The target is a bacterial nuclear transport factor 2 family protein.

Target sequence: MLTSDNLATDLIQHDPEIADGIASLRAALNEAQNGAPRIAHQKLHRVLAEGNFALCMIEGRRDGQHAGLFSLFRLADGKIVEHWTTCTPIPPRNEWKNDNGKF

Starting binder sequence: NLFALFVRLLRDVAKVENQPEDGDTDIKEALEIVRKAYEIKKEVLKKSGASKKKLREARREYRRIKRKIKKSKSFEELMSLLFQMVLFFFLGIN

Predicted complex (target, then binder):
């Protein structure tokens, strides 16, 4: 069993809705809401990498909203050890001011 | 190195999701991506001195994921599983 110190050490979380630790991120990604994943990754559009940081530009749903999820991961020793997510809604197509979208 | 393998796997996921072919081909590509992720997880566990119990748990998780992929009813369902499953292999146990 991981202690709270081990949990805080094993993954640093920057998404305010998710607590520190691998277990918390796993739980958030497995959480269901109204019969669907609360956070659903539907399409990975782009991956950018520099050093040990990988940025994923993801189309998905969060809390029932179609959204762009731009997630940053830092790896150490083959493990994700730090996580950031910015989530912004994708409005209905007829409200767009351009034809490019968020990706 | 392990980071480079992670980035390659993510780019493989993006390729499958952005360049779909047919159901059987896409499932085979998804299974290959998950197999590669499992092999990396297994190597990490062995190098960290993980117990035989931990290795069996990882193998059981891998088999469960394979079954979910093979039983996918749509490309949308397959896509929603694939990225997240790759992440789970890299979230580690310790």
């Amino acid at each position: 069993m991981l202690t709270s110190d081990n949990l805080a050490t094993d993954l640093i979380q920057h998404d305010p809705e998710i607590a520190d630790g691998i277990a918390s991120l796993r739980a958030a990604l497995n959480e269901a809401q109204n019969g669907a994943p609360r956070i659903a990754h539907q399409k990975l559009h782009r991956v950018l990498a520099e050093g040990n940081f990988a940025l994923c530009m993801i189309e998905g749903r969060r809390d029932g909203q179609h959204a762009g999820l731009f997630s940053l991961f830092r790896l150490a020793d083959g493990k994700i050890v730090e996580h950031w997510t910015t989530c912004t809604p994708i409005p209905p197509r007829n409200e767009w001011k351009n034809d490019n979208g968020k990706f | 190195n392990l980071f480079a393998l992670f980035v390659r796997l993510l780019r493989d996921v993006a390729k499958v999701e952005n360049q779909p072919e047919d159901g059987d081909t896409d499932i085979k590509e998804a299974l290959e991506i998950v197999r590669k992720a499992y092999e990396i997880k297994k190597e990490v566990l062995k190098k960290s001195g993980a117990s035989k119990k931990k290795l069996r748990e990882a193998r059981r998780e891998y088999r469960r994921i394979k079954r979910k992929i093979k039983k996918s009813k749509s490309f949308e369902e397959l896509m929603s599983l694939l990225f997240q499953m790759v992440l789970f292999f890299f979230l580690g146990i310790n």

All structures and effects on binding described here were computed, and none has been tested by experiment.

## Candidate 1

With F3Q, V44W and F83I combined as F3->Q/V44->W/F83->I, predicted affinity fell sharply from that of the starting binder, the first baseline. In binder helix 1, F3 had lain against target A49, G51, N52, F53, A54 and L75, whereas glutamine reached only N52 and L75. In helix 4, I83 kept target H41 and L44 but lost C56, I58 and F73. The loss of aromatic coverage probably outweighed the new hydrogen bond from W44, in helix 2, to the target's D77 backbone.

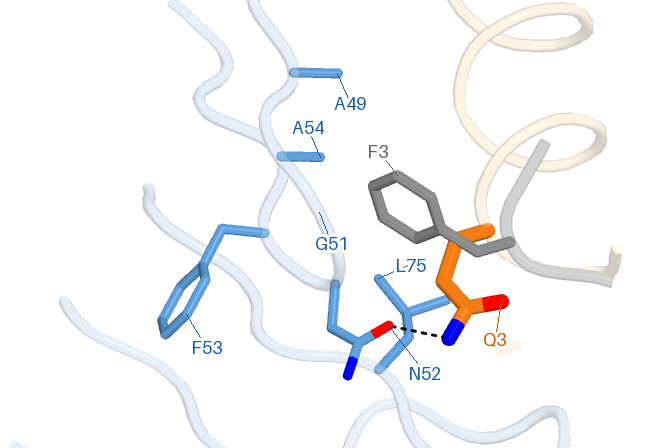
F3->Q beside target A49, G51, N52, F53, A54 and L75, with the old side chain gray, the new one orange and target residues blue. Each close-up shows one of several predicted models, with close polar atoms joined by dashes; the discussion ignores those that don't recur across predictions.

## Candidate 2

M79->V/S80->N/L91->V was predicted to boost binding and became the baseline. Binder positions 79 and 80, in helix 4, had only grazed the target. Now V79 rested against target Q42 and K43, while N80 hydrogen-bonded to H41 and its backbone. In the binder's terminal loop, V91 traded target L25 and R26 for I22 and kept I80. An amide suits exposed backbone because it can both donate and accept hydrogen bonds, but no mutation was isolated to take the credit.

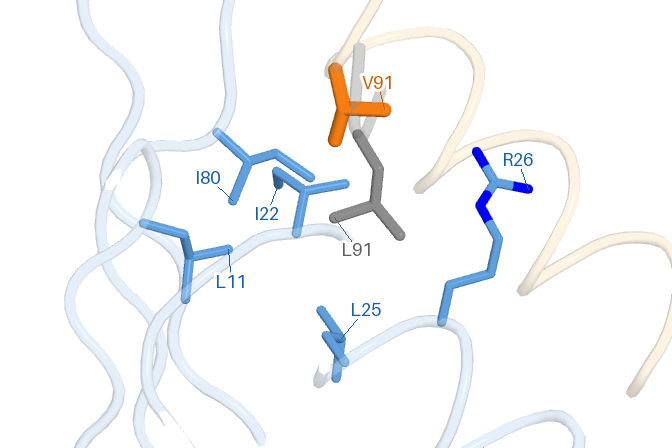
L91->V with target L11, I22, L25, R26 and I80.

## Candidate 3

The calculation strongly disfavored V7->W/R11->F/V79->S. Binder V7 had touched target A49, and R11 had hydrogen-bonded to the V47 backbone. The candidate could not be placed reliably on the target, so its contacts are unknown. Bulky rings may have crowded helix 1 away from the target's strands.

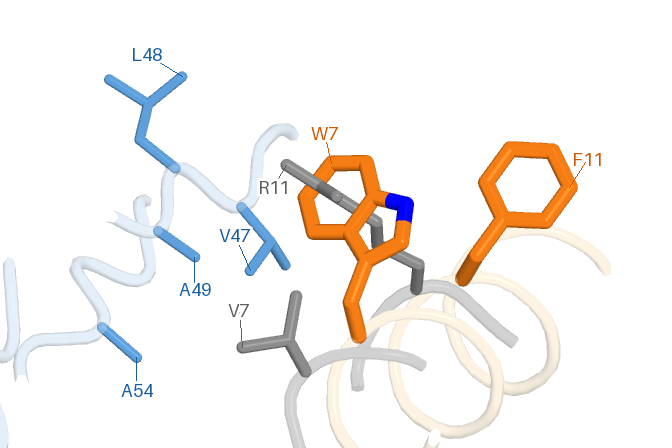
V7->W and R11->F near target V47, L48, A49 and A54.

## Candidate 4

Predicted affinity rose with E17->S/F83->Y, and both mutations joined the baseline. At binder position 17, a salt bridge to target K43 gave way to simple contact with K43 and a hydrogen bond to the L44 backbone, which binder N18 now bonded as well. Y83 kept target H41 and I58, gaining L44 while losing C56 and F73. Binder E76 also engaged target A40 and Q42. A smaller residue may have let helix 1 settle against the strand while tyrosine preserved an aromatic contact, though their effects cannot be separated.

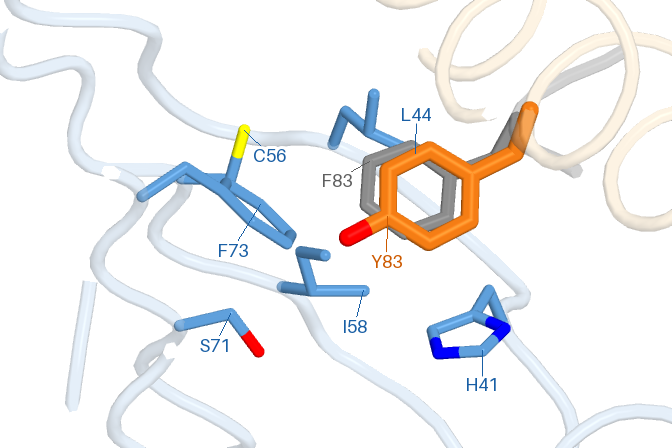
F83->Y among target H41, L44, C56, I58, S71 and F73.

## Candidate 5

Q84->L/L87->V left predicted affinity about level, so the baseline stayed. In binder helix 4, Q84 had hydrogen-bonded to target N30 and the L29 backbone, but leucine kept only nonpolar contact with L29. The shorter V87 retained target F73 and lost I80. Hydrogen bonds at an interface often just replace bonds to water, which may explain why those of Q84 seemed dispensable.

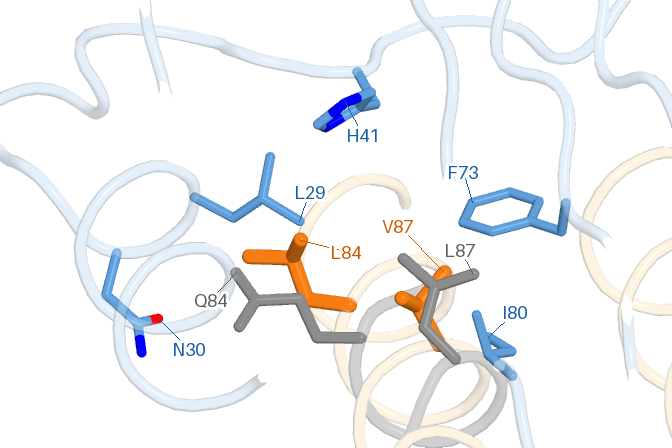
Q84->L and L87->V with target L29, N30, H41, F73 and I80.

## Candidate 6

For V44->A/Q84->L, predicted binding was essentially unchanged, and neither mutation was kept. Binder position 44 had no stable target contact as valine or alanine. L84 again stayed against target L29 without the hydrogen bonds, a cleaner indication that they contributed little.

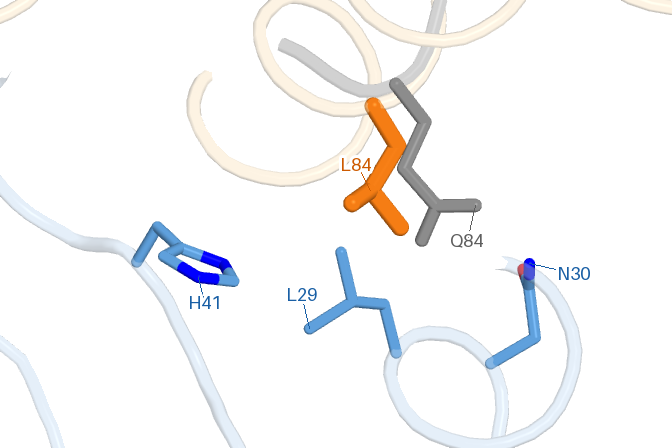
Q84->L near target L29, N30 and H41.

## Candidate 7

F3->N/L10->Y/L87->M was predicted to diminish binding and was dropped. Binder N3 hydrogen-bonded to target N52 and the backbone of D77 and G78, but gave up A49, G51, F53 and A54. Y10 added target L44 and F73 to leucine's contacts with V47 and C56, and M87 extended to L25 and L29. More contacts did not make a better design here, perhaps because they could not replace the buried surface of F3.

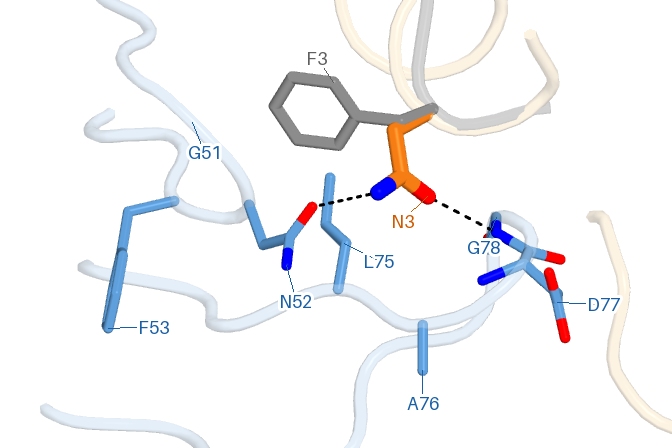
F3->N with target G51, N52, F53, L75, A76, D77 and G78.

## Candidate 8

The calculation was indifferent to V44->A/Q84->L/F88->E, and the baseline held. This was candidate 6 with a further mutation in helix 4. Binder F88 had covered I22, L25, R26 and L29 on a target helix, whereas glutamate formed a salt bridge with R26. Charge pairing apparently served about as well as nonpolar contact at this site.

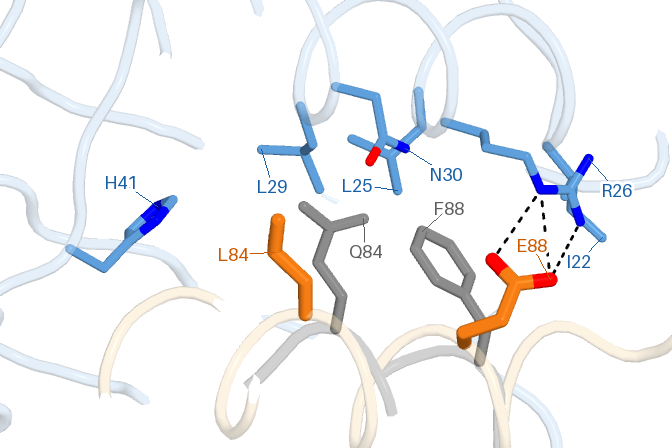
F88->E and Q84->L beside target I22, L25, R26, L29, N30 and H41.

## Candidate 9

R11->Q/A14->E/V79->I produced no clear shift in predicted affinity and was not retained. Binder Q11 lost arginine's hold on target V47. One helical turn along, E14 kept alanine's contact with L44, reached R46 and V47, and made its own hydrogen bond to the V47 backbone, possibly compensating. I79 leaned against target Q42, which valine had only brushed.

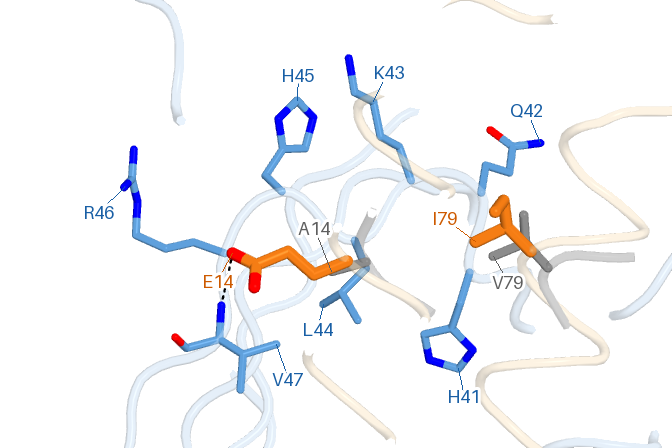
A14->E and V79->I along target H41, Q42, K43, L44, H45, R46 and V47.

## Candidate 10

Predicted affinity decreased steeply with L10->N/N80->S/Y83->R, leaving the baseline in place. No dependable binding geometry emerged. In the baseline, binder L10 met target V47 and C56, N80 bonded to H41, and Y83 lay against H41, L44 and I58. An amide and a charge facing this largely nonpolar sheet would be costly to strip of water, a plausible but unconfirmed cause.

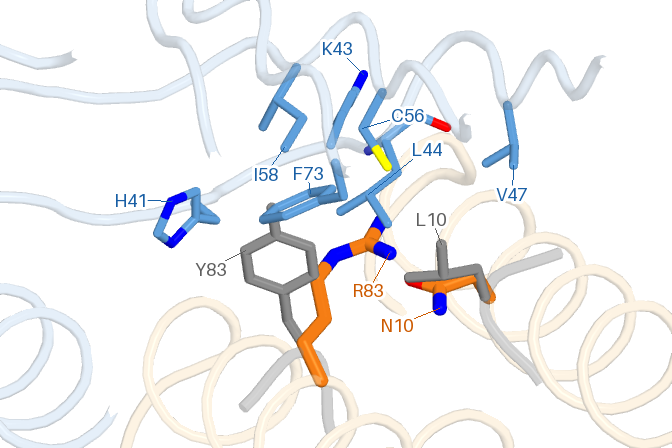
Y83->R and L10->N, laid onto the baseline's pose, with target H41, K43, L44, V47, C56, I58 and F73.

## Candidate 11

F3->L/S17->D/N80->S was heavily disfavored by the calculation and set aside. Binder L3, although hydrophobic, reached only target N52 and L75, as glutamine had. S80 lost asparagine's hydrogen bonds to target H41 and made no lasting contact, while D17 preserved serine's interactions with K43 and L44. Positions 3 and 80 were therefore the likelier causes, and hydrophobicity alone seemed unable to replace the broad ring of F3.

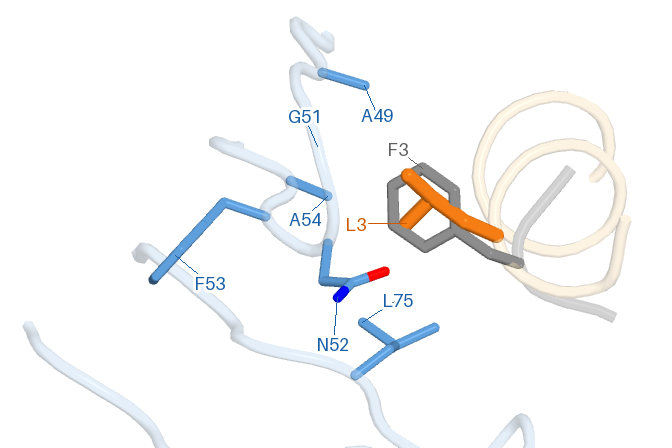
F3->L beside target A49, G51, N52, F53, A54 and L75.

## Candidate 12

With L2->H/Q84->H, predicted affinity fell, and the baseline was unchanged. Near the start of binder helix 1, H2 kept target G78 but lost D77. H84 touched target L29 without glutamine's hydrogen bonds. Leucine had shed those same bonds at no apparent cost, so the loss of L2 or a poor fit of histidine at 84 was a likelier explanation.

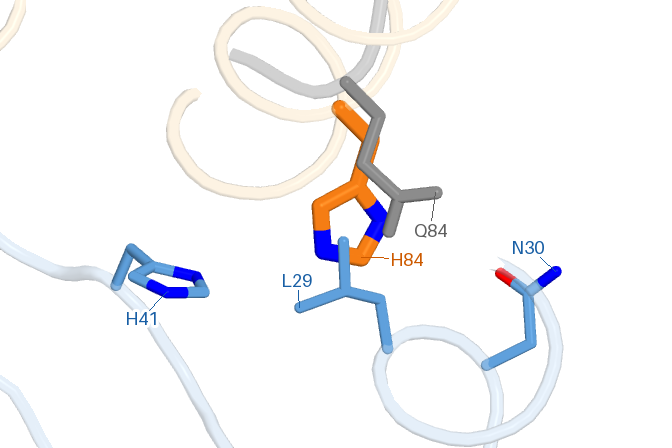
Q84->H near target L29, N30 and H41.

## Candidate 13

A large decrease in predicted affinity followed L10->E/S17->T/Q84->M, which was discarded. Binder E10 still touched target V47 but no longer C56. T17 reproduced serine's contacts with target K43 and L44, and M84 lay against L29 and N30 without hydrogen bonding. The leading suspect was the carboxylate at position 10, facing a nonpolar patch with no partner for its charge.

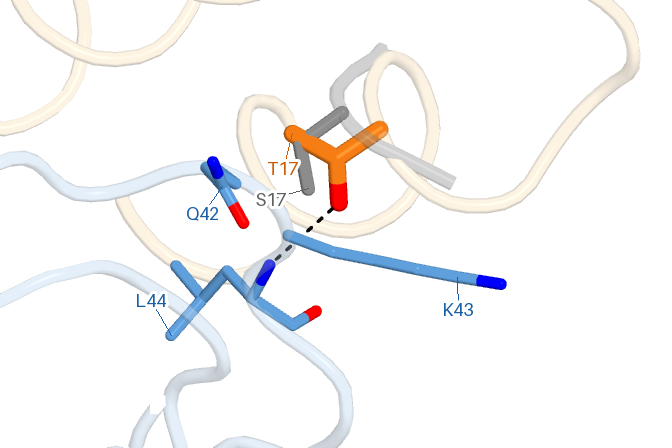
S17->T with target Q42, K43 and L44.

## Candidate 14

N18->Q/F88->E was neither favored nor disfavored by the calculation, so the baseline remained. The longer binder Q18 kept the hydrogen bond to the target's L44 backbone, added one to the H45 backbone and touched K43. E88 again exchanged nonpolar contacts for a salt bridge with target R26. As in candidate 8, glutamate was tolerated without an evident advantage.

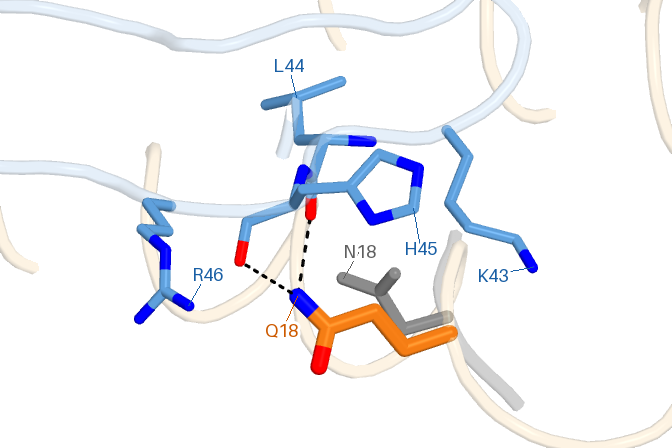
N18->Q along target K43, L44, H45 and R46.

## Candidate 15

Predicted affinity held roughly steady with E76->A/Q84->N, and neither mutation was adopted. In helix 4, binder E76 had touched target A40 and hydrogen-bonded to Q42, whereas alanine merely skimmed H41 and Q42. N84 kept target L29 but lost its hydrogen bonds. Neither set of polar interactions appeared essential.

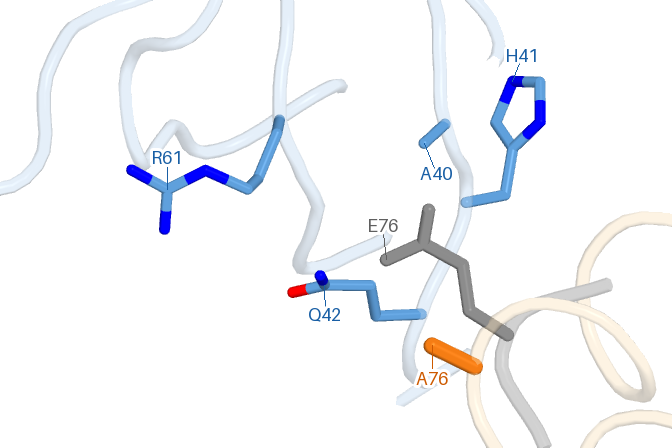
E76->A with target A40, H41, Q42 and R61.

## Candidate 16

F75->W/L87->E was predicted to diminish binding greatly and was not kept. Binder position 75 hardly reached target Q42 with either ring. L87 had rested against target F73 and I80, while E87 lost I80 and sat against L29 and F73. Since valine had also lost I80 with little consequence, burying a charge was the more probable problem, although tryptophan could have disturbed the binder's own fold.

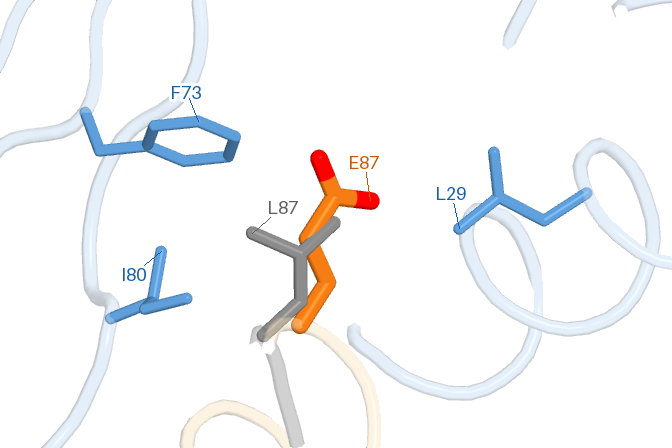
L87->E among target L29, F73 and I80.

## What the predictions favor

Candidate 4 was the best design overall, carrying E17->S/M79->V/S80->N/F83->Y/L91->V. Its predicted affinity exceeded that of the starting binder, and its interface was modeled with confidence.

Final binder sequence: NLFALFVRLLRDVAKVSNQPEDGDTDIKEALEIVRKAYEIKKEVLKKSGASKKKLREARREYRRIKRKIKKSKSFEELVNLLYQMVLFFFVGIN

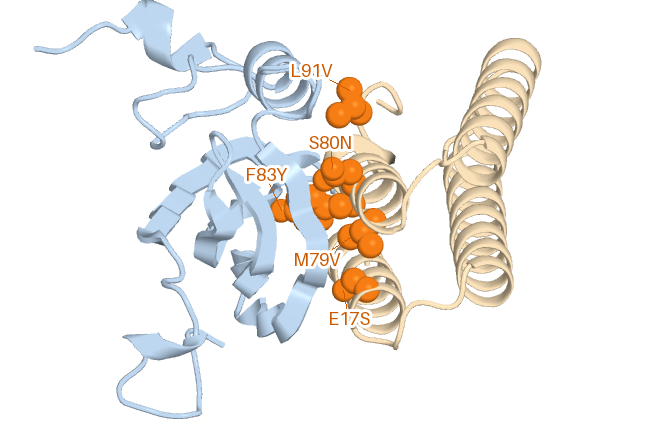
The final complex, with the target pale blue, the binder pale orange and side chains that differ from the start as orange spheres.

The predictions favor a nonpolar core contributed by binder helices 1 and 4, although every mutation was judged in combination with others. They point to phenylalanine at binder position 3, spanning target A49 to A54 and L75; leucine at 10, against V47 and C56; an aromatic ring at 83, against H41, L44 and I58; and a nonpolar side chain such as leucine at 87, against F73.

Beside that core, they favor hydrogen bonds to the exposed backbone of the target's strand. Binder N80 supplied these at H41, S17 and N18 at L44, and R11 at V47, where E14 could apparently substitute. There was more freedom at binder positions 76 and 84, and position 88 accepted either a ring against the target helix or glutamate paired with R26.

The calculation argues against shrinking the rings at binder positions 3 and 83, shortening N80 to serine, or adding bulky aromatics at 7 and 11 together. Charges at 10, 83 and 87 are also best avoided, since each came with a large predicted loss of affinity.